The target was the putative dimethylsulfoniopropionate lyase DddL from Cereibacter sphaeroides: MHSLSERVEQLRLNDCPDWLYLLHEFDALYRQGSDGGSRPIRTHRKRVRDSLALIVEANPAVNDRPPEVKPVTAHLGRALDLGERGAVQGMSRALARVAGRLTWEYGYEKVPKALARKYAYCEILGPRGPICAERLILGFVLFAPSTTYPQHSHKDIEESYISVAGAWSENDAAVHAPGSLILNRPGLEHRITTGDLSPCLLAYAWTGSEERLNQPGMKLSSPRKARIEKGI

The starting binder was an antibody Fv: VH: EVQLVQSGAEVKKPGESLKISCKASGYSFTGYWINWVRQMPGKGLEWMGKIYPGDSDTNYAGKFKDQVTISADKSISTAYLQWSSLKASDTAMYYCAKLWELWSHFDSWGQGTLVTVSS VL: DIQMTQSPSSLSASVGDRVTITCRASQDIVWYLNWYQQKPGKAPKLLIYDADNLETGVPSRFSGSGSGTDFTFTISSLQPEDIATYYCQQYDKLPWTFGQGTKVEIK

In silico complex, binder last:
Amino acid sequence: MHSLSERVEQLRLNDCPDWLYLLHEFDALYRQGSDGGSRPIRTHRKRVRDSLALIVEANPAVNDRPPEVKPVTAHLGRALDLGERGAVQGMSRALARVAGRLTWEYGYEKVPKALARKYAYCEILGPRGPICAERLILGFVLFAPSTTYPQHSHKDIEESYISVAGAWSENDAAVHAPGSLILNRPGLEHRITTGDLSPCLLAYAWTGSEERLNQPGMKLSSPRKARIEKGI
Amino acid sequence: EVQLVQSGAEVKKPGESLKISCKASGYSFTGYWINWVRQMPGKGLEWMGKIYPGDSDTNYAGKFKDQVTISADKSISTAYLQWSSLKASDTAMYYCAKLWELWSHFDSWGQGTLVTVSS
Amino acid sequence: DIQMTQSPSSLSASVGDRVTITCRASQDIVWYLNWYQQKPGKAPKLLIYDADNLETGVPSRFSGSGSGTDFTFTISSLQPEDIATYYCQQYDKLPWTFGQGTKVEIK
Repeated sequence: MHSLSERVEQLRLNDCPDWLYLLHEFDALYRQGSDGGSRPIRTHRKRVRDSLALIVEANPAVNDRPPEVKPVTAHLGRALDLGERGAVQGMSRALARVAGRLTWEYGYEKVPKALARKYAYCEILGPRGPICAERLILGFVLFAPSTTYPQHSHKDIEESYISVAGAWSENDAAVHAPGSLILNRPGLEHRITTGDLSPCLLAYAWTGSEERLNQPGMKLSSPRKARIEKGI
Repeated sequence: EVQLVQSGAEVKKPGESLKISCKASGYSFTGYWINWVRQMPGKGLEWMGKIYPGDSDTNYAGKFKDQVTISADKSISTAYLQWSSLKASDTAMYYCAKLWELWSHFDSWGQGTLVTVSS
Repeated sequence: DIQMTQSPSSLSASVGDRVTITCRASQDIVWYLNWYQQKPGKAPKLLIYDADNLETGVPSRFSGSGSGTDFTFTISSLQPEDIATYYCQQYDKLPWTFGQGTKVEIK
């Protein structure tokens, strides 16, 4: 007679090769070739990479999240195709392997109706998972074509964006090159504007204190008139 | 060039109030945390607290909470440290310091304000 | 609160000597640790941030290493102008805290 015992096994990162490959591509994206850039950008890149290395070494828990789509996710396939043809194709291939498992969400409690159809983000690594971490958040934000997105800067969090696919500009300036890092700093209003023909996929990273990263991420502030007035 | 210029030395008696200042220039005052650091005579450095002048958000070390008030006036780019009733144990050098970015190190310091509280 | 314990509290060394100061955190602070130099009558000055990054304009004889709870600050060849008190400081969790300081003197 065989005795059966119930077991609840915690998935760990080392059991999840597709997540591991995606994190490898995040490391590569933040390592990317240029020793140039401002000191704040170089410091941020190092913080992200060093934090990610410690997290990977610790073999963290991986908690499945229910897949969730948003109207903008209809563009994901096209964004991945564009990224595969570009300078960061490894990231696009790695993301494609997990695309059906992503939980897309909004960053604000109240999302303007005009934005609700034009953007969403997904967390890959962070306090909400799927890859559990307390001192780093990694993910993606996806924009439809012809999107204007007023960013909110956080006063206790370093936040960066790196282009994976598509054309975009910050504050109506020149189009950013693939792999270029934009560090989102408080005290300045930032506006992302995407091109008319293609969706835009950005990777993002947040570094900050454990206390701040565990707060509901995008519950703070909205793209209100006050920000537009400060930006003018 | 970033500068933090503090108000001059103070000689006070126990029970008196005091407000010392830290005037900032050379950067966007509302975009960075300003910190206050105490150094008692012959002792080490103690972080007292910080303020984000953009929205007046403040954090205090527990031993200084309810003992001092940290405030800022963004119209004149000035941060303040204030006591309602000084004690002899408040005798110290007080530094203001700008945080580099949001969450890192103090990259600029004021020259310090010596506060002496004695009978 | 995270306590930061420096060792030694003071030291004397000759010009040219290698000087080592240690700093131990009461809990894991990853690498969120800075080193400051304070000369008498002056405000502190940043030397090293994030455990091992040398601040711009700081001489290369200064270095830092470590992660987790144990950190080391080194002056590879002590110079007369290095007479000062040195402080470590963690910024991982509020309240931010300093070590008690290490006074460095020339013999």

The site included a helical stretch of the target bearing R39, K46 and R47, together with loops around R135, K155 and P186. The light chain lay mainly against the helical stretch and R135, while the heavy chain covered the other two loops and reached the helix through CDR-H3. Residues are numbered sequentially along each chain.

All structures were computed, and the effect of each mutation was inferred from the predicted interface rather than measured. Each variant was built on, and compared with, the best design so far, called the reference.

## Variant 1: heavy-chain G31S

Heavy-chain G31, in CDR-H1, only grazed target P186 and G187. In simulations of the complex, the G31S variant was predicted to bind more favorably than the starting design, and it became the reference. The serine rested against P186 and hydrogen-bonded to the backbone of G187, while neighboring heavy-chain Y32 also met P186. A small polar side chain probably filled space that glycine had left empty.

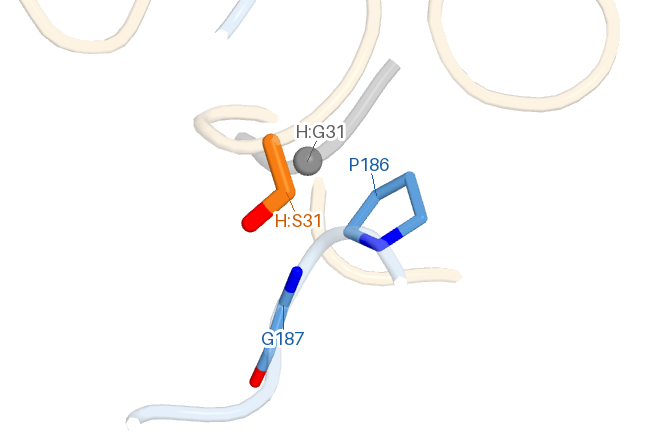
Heavy-chain G31S beside target P186 and G187, with the old residue in gray, the new side chain in orange and target residues in blue. The close-ups each come from a single predicted structure, whose polar contacts are dashed; the text counts only contacts that most of the models share.

## Variant 2: heavy-chain D57K

Heavy-chain D57, in CDR-H2, formed salt bridges with target K155 and R212. Once D57K was introduced, the predicted interaction weakened sharply, and the mutation was dropped. The antibody could no longer be placed reliably on the target. Reversing the charge between two basic residues probably turned attraction into repulsion.

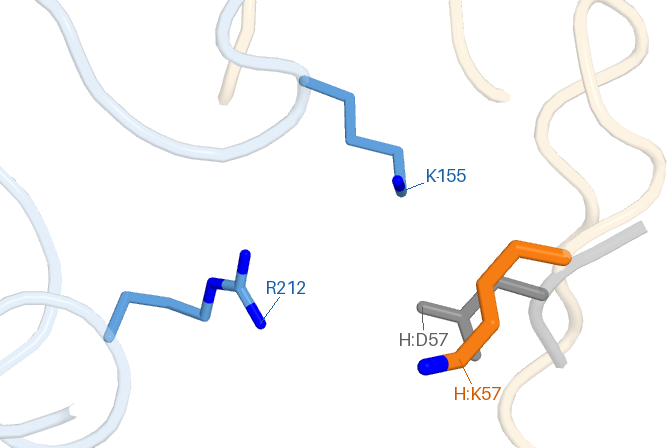
Heavy-chain D57K with target K155 and R212.

## Variant 3: heavy-chain S104D + light-chain W31K

Heavy-chain S104, in CDR-H3, hydrogen-bonded to target R47, and light-chain W31, in CDR-L1, lay against target D50, S51 and L54. Predicted affinity after S104D + W31K stood far below that of the reference, and neither mutation was kept. No dependable binding geometry emerged. Losing the aromatic ring or crowding a new charge into the interface could have been responsible, but the pair did not separate these effects.

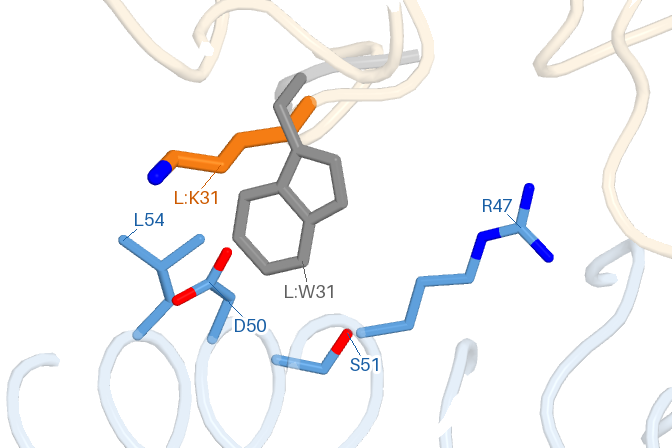
Light-chain W31K with target R47, D50, S51 and L54.

## Variant 4: light-chain D50N

Light-chain D50, in CDR-L2, made a salt bridge with target R47. The D50N variant was predicted to bind far less favorably than the reference and was set aside. Its position on the target was uncertain. Because asparagine is close to aspartate in size but neutral, the result suggested that the negative charge itself mattered.

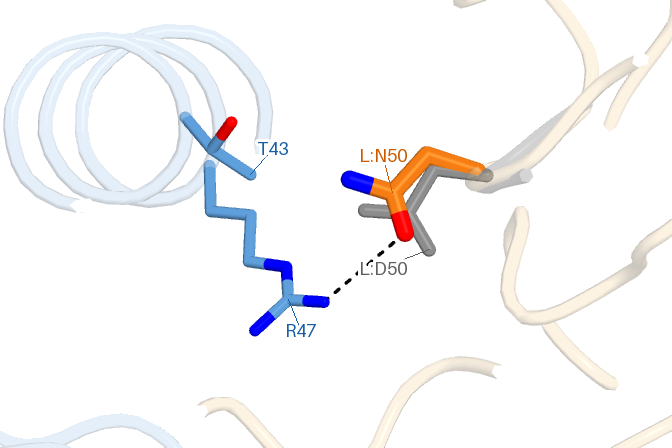
Light-chain D50N with target T43 and R47.

## Variant 5: heavy-chain K50R + light-chain V30F

Heavy-chain K50, in CDR-H2, formed a salt bridge with target D156, while light-chain V30, in CDR-L1, touched target R135. Once K50R + V30F was introduced, the modelled interaction strengthened, and both mutations were carried forward.

The arginine preserved the bridge to D156. The phenylalanine still touched target R135 but also reached S51, L54 and I55 on the helix. Elsewhere, heavy-chain W100 gained contact with target R47, and light-chain Y91 lost its hydrogen bond to that residue. Covering the hydrophobic patch was a plausible source of the gain, although neither mutation was tested alone.

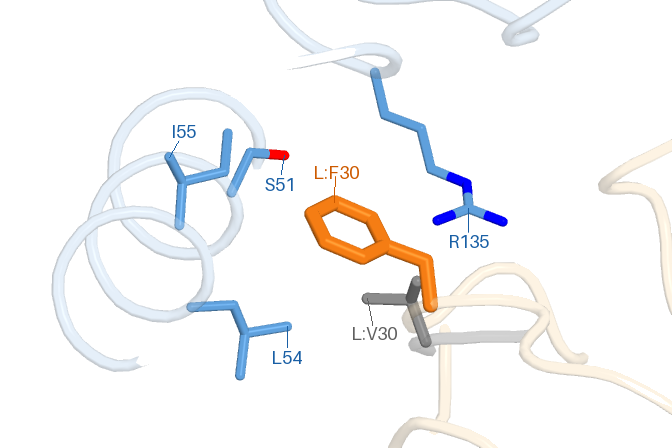
Light-chain V30F with target S51, L54, I55 and R135.

## Variant 6: heavy-chain E101Y

Heavy-chain E101, in CDR-H3, made a salt bridge with target R185 and rested on P186. Computed affinity after E101Y stood below that of the reference, so glutamate stayed. The tyrosine contacted target E158, L183 and P186 and hydrogen-bonded to the backbone of N184, but heavy-chain S31, W33 and W100 lost some packing. The new contacts apparently did not repay that disturbance and the removal of an acid near the target's arginines.

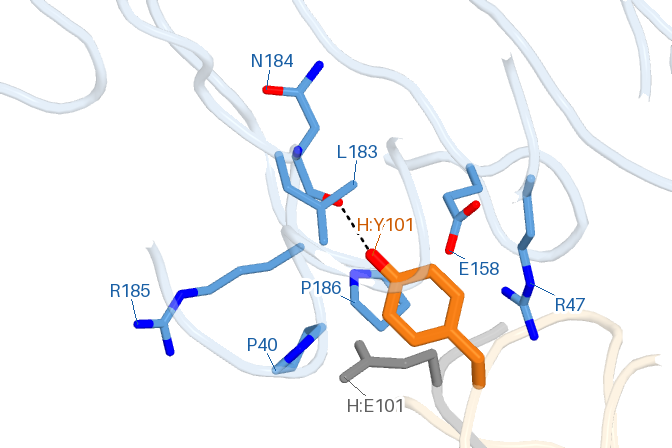
Heavy-chain E101Y with target residues including E158, L183, N184, R185 and P186.

## Variant 7: light-chain K93I

Light-chain K93, in CDR-L3, made only glancing contact with target E211. In simulations, the K93I variant was predicted to bind much less favorably than the reference, and it was discarded. No reliable arrangement of the complex was found, and the lysine's slight contact did not explain so large a loss. Longer-range attraction to acidic target E210 and E211 was one possibility.

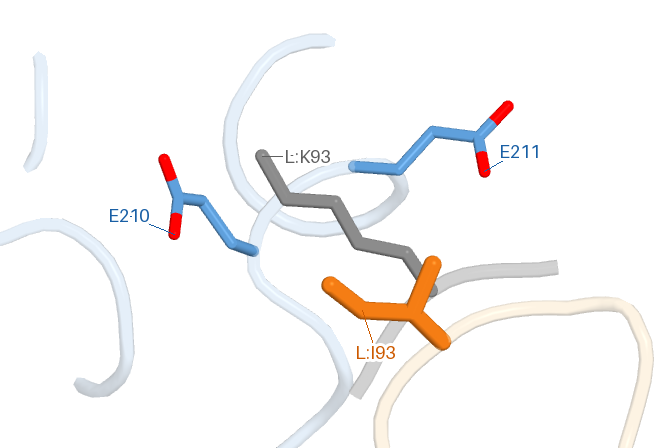
Light-chain K93I with target E210 and E211.

## Variant 8: heavy-chain W100H

Heavy-chain W100, in CDR-H3, lay against target P40, T43 and R47. Once W100H was introduced, the predicted interaction weakened greatly, and tryptophan was retained. The complex was too uncertain for new contacts to be assigned. Histidine's polar ring may have suited this spot poorly, but the cause remained unresolved.

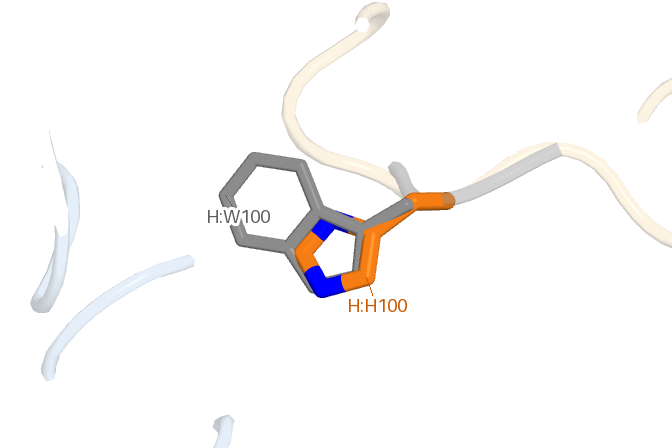
Heavy-chain W100H, with the old binder laid onto the new pose and no target residue close enough to be drawn.

## Variant 9: heavy-chain E101D

This mutation shortened heavy-chain E101, the acid that contacted target R185 and P186. Predicted affinity after E101D stood above that of the reference, and the variant took its place. The aspartate formed a salt bridge with target R47 instead of R185, although it sat near the like charge of target E158 and heavy-chain W100 lost contact with R47. Taken with E101Y, this suggested that the position favored an acid, especially a short one paired with R47.

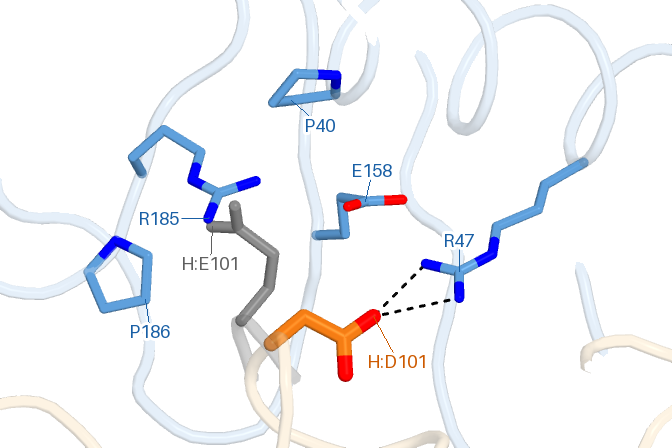
Heavy-chain E101D with target P40, R47, E158, R185 and P186.

## Variant 10: heavy-chain W33E

Heavy-chain W33, in CDR-H1, lay along target K155 and hydrogen-bonded to D156. The W33E variant was computed to bind far less favorably than the reference and was not kept. It yielded no trustworthy structure of the complex. Although glutamate might have paired with K155, it removed a broad ring and a hydrogen-bond donor, and it probably repelled D156.

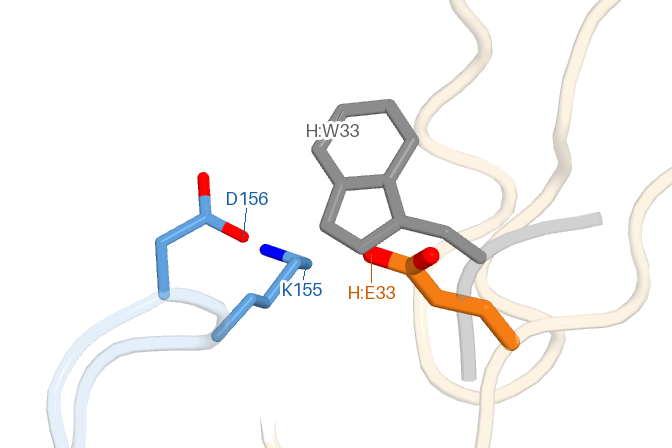
Heavy-chain W33E with target K155 and D156.

## Variant 11: light-chain W31H

In the reference, light-chain W31 now touched target R47 and D50 and hydrogen-bonded to S51. Once W31H was introduced, the modelled interaction persisted essentially unaltered, and the reference stayed. Histidine kept the bond to S51 and packed against target L54 in place of R47 and D50. A smaller ring able to hydrogen-bond thus appeared sufficient.

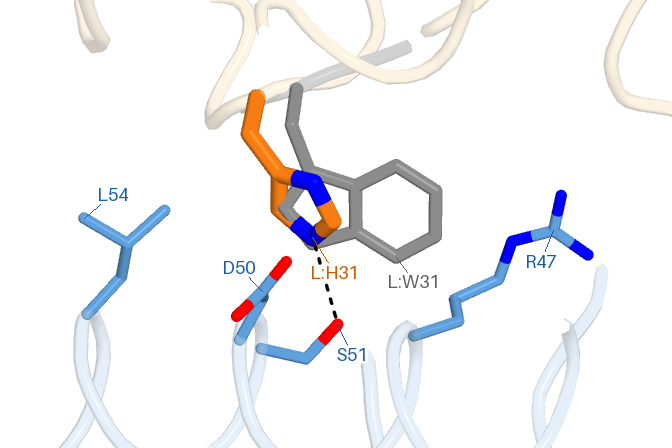
Light-chain W31H with target R47, D50, S51 and L54.

## Variant 12: light-chain W31Y

Tyrosine next replaced the same tryptophan beside target R47, D50 and S51. Computed affinity after W31Y stood above that of the reference, and the mutation was carried forward. The tyrosine packed against these residues, kept the hydrogen bond to S51 and added one to the backbone of R47. Its advantage over tryptophan and histidine probably lay in combining a ring with a hydroxyl, which can both donate and accept hydrogen bonds.

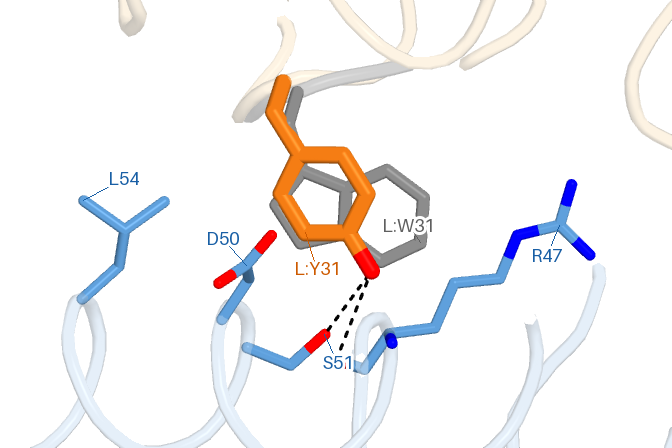
Light-chain W31Y with target R47, D50, S51 and L54.

## Variant 13: heavy-chain L102Y

Heavy-chain L102, in CDR-H3, nestled against target K155, D156 and P186. In simulations, the L102Y variant was predicted to bind about as favorably as the reference, so leucine remained. The tyrosine spread across target H154 to E158 and N184 to P186, hydrogen-bonding to the backbones of H154, N184 and R185. However, adjacent heavy-chain W103 lost its packing against target T207 and G208, and light-chain Y32 lost a hydrogen bond to target R135. The gains and losses may have cancelled.

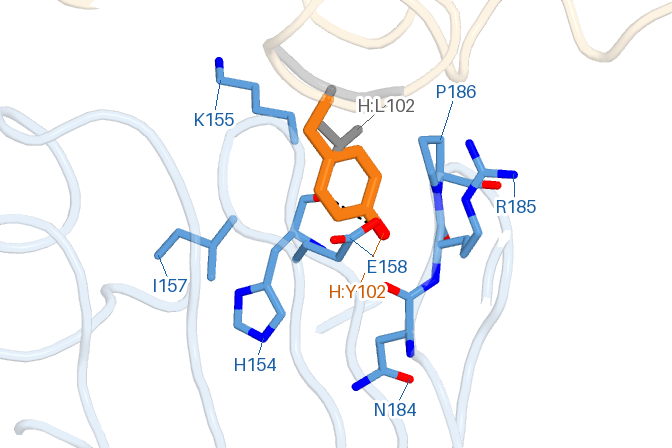
Heavy-chain L102Y with target residues including H154, E158, N184 and R185.

## Variant 14: heavy-chain W100A

This mutation removed the ring of heavy-chain W100, which now rested on target P40 and T43. Once W100A was introduced, the predicted interaction remained much the same, and the reference was retained. Alanine made no lasting target contact, but heavy-chain L102 gained a backbone hydrogen bond with target D156 as contacts around target K155 shifted. The large ring therefore seemed dispensable here. Lost bulk alone was unlikely to explain W100H, although that variant had been made before E101D.

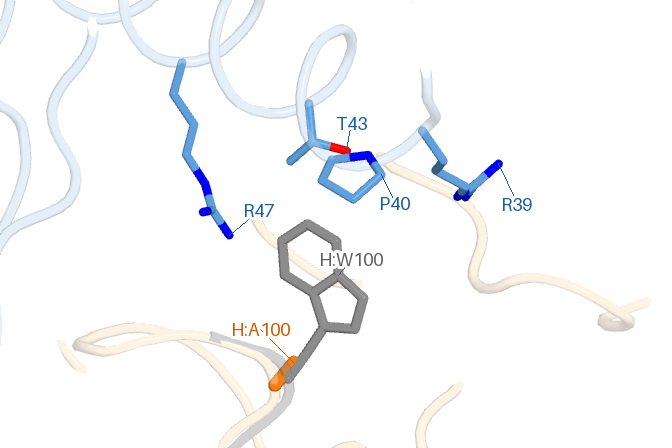
Heavy-chain W100A with target R39, P40, T43 and R47.

## Variant 15: heavy-chain R50H

Heavy-chain R50 held the salt bridge to target D156. Predicted affinity after R50H stood below that of the reference, and arginine was kept. Histidine had no stable contact with the target, though some new contacts formed elsewhere. Being shorter and mostly uncharged, it probably could not engage D156 as lysine and arginine had.

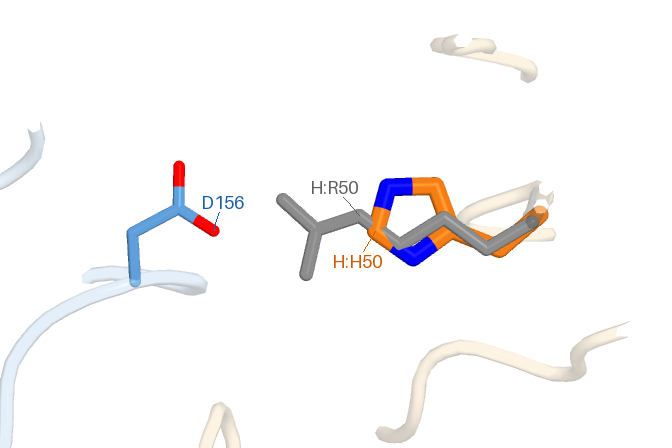
Heavy-chain R50H with target D156.

## The resulting design

The best design combined heavy-chain G31S + K50R + E101D with light-chain V30F + W31Y. It was predicted to bind far more favorably than the starting antibody, and its interface was modelled with confidence.

Its sequence was: VH: EVQLVQSGAEVKKPGESLKISCKASGYSFTSYWINWVRQMPGKGLEWMGRIYPGDSDTNYAGKFKDQVTISADKSISTAYLQWSSLKASDTAMYYCAKLWDLWSHFDSWGQGTLVTVSS VL: DIQMTQSPSSLSASVGDRVTITCRASQDIFYYLNWYQQKPGKAPKLLIYDADNLETGVPSRFSGSGSGTDFTFTISSLQPEDIATYYCQQYDKLPWTFGQGTKVEIK

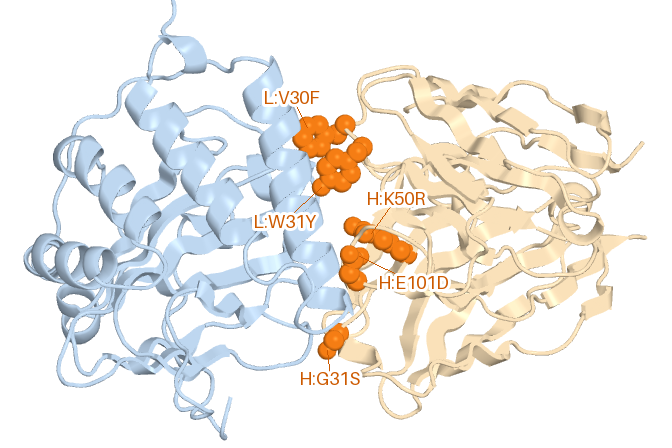
The whole final complex, with the target in pale blue, the binder in pale orange and the side chains that differ from the start as orange spheres.

The predictions favored a binder that matched the target's charges. This meant aspartates at light-chain 50 and heavy-chain 101 facing target R47, an acid at heavy-chain 57 facing target K155, and a long basic side chain at heavy-chain 50 facing target D156. Lysine was also preferred to isoleucine at light-chain 93, for unclear reasons.

Around these charges, they favored tryptophan at heavy-chain 33 against target K155 and D156, serine at heavy-chain 31 beside target P186, and a hydrogen-bonding ring, preferably tyrosine, at light-chain 31 on the helix. Phenylalanine at light-chain 30 covered target L54 and I55, but was supported only together with heavy-chain K50R. Extra bulk at heavy-chain 102 brought no clear gain, and heavy-chain 100 tolerated alanine although histidine fared badly. The main changes to avoid, by these predictions, were neutralizing or reversing a paired charge and replacing the ring at heavy-chain 33 with an acid.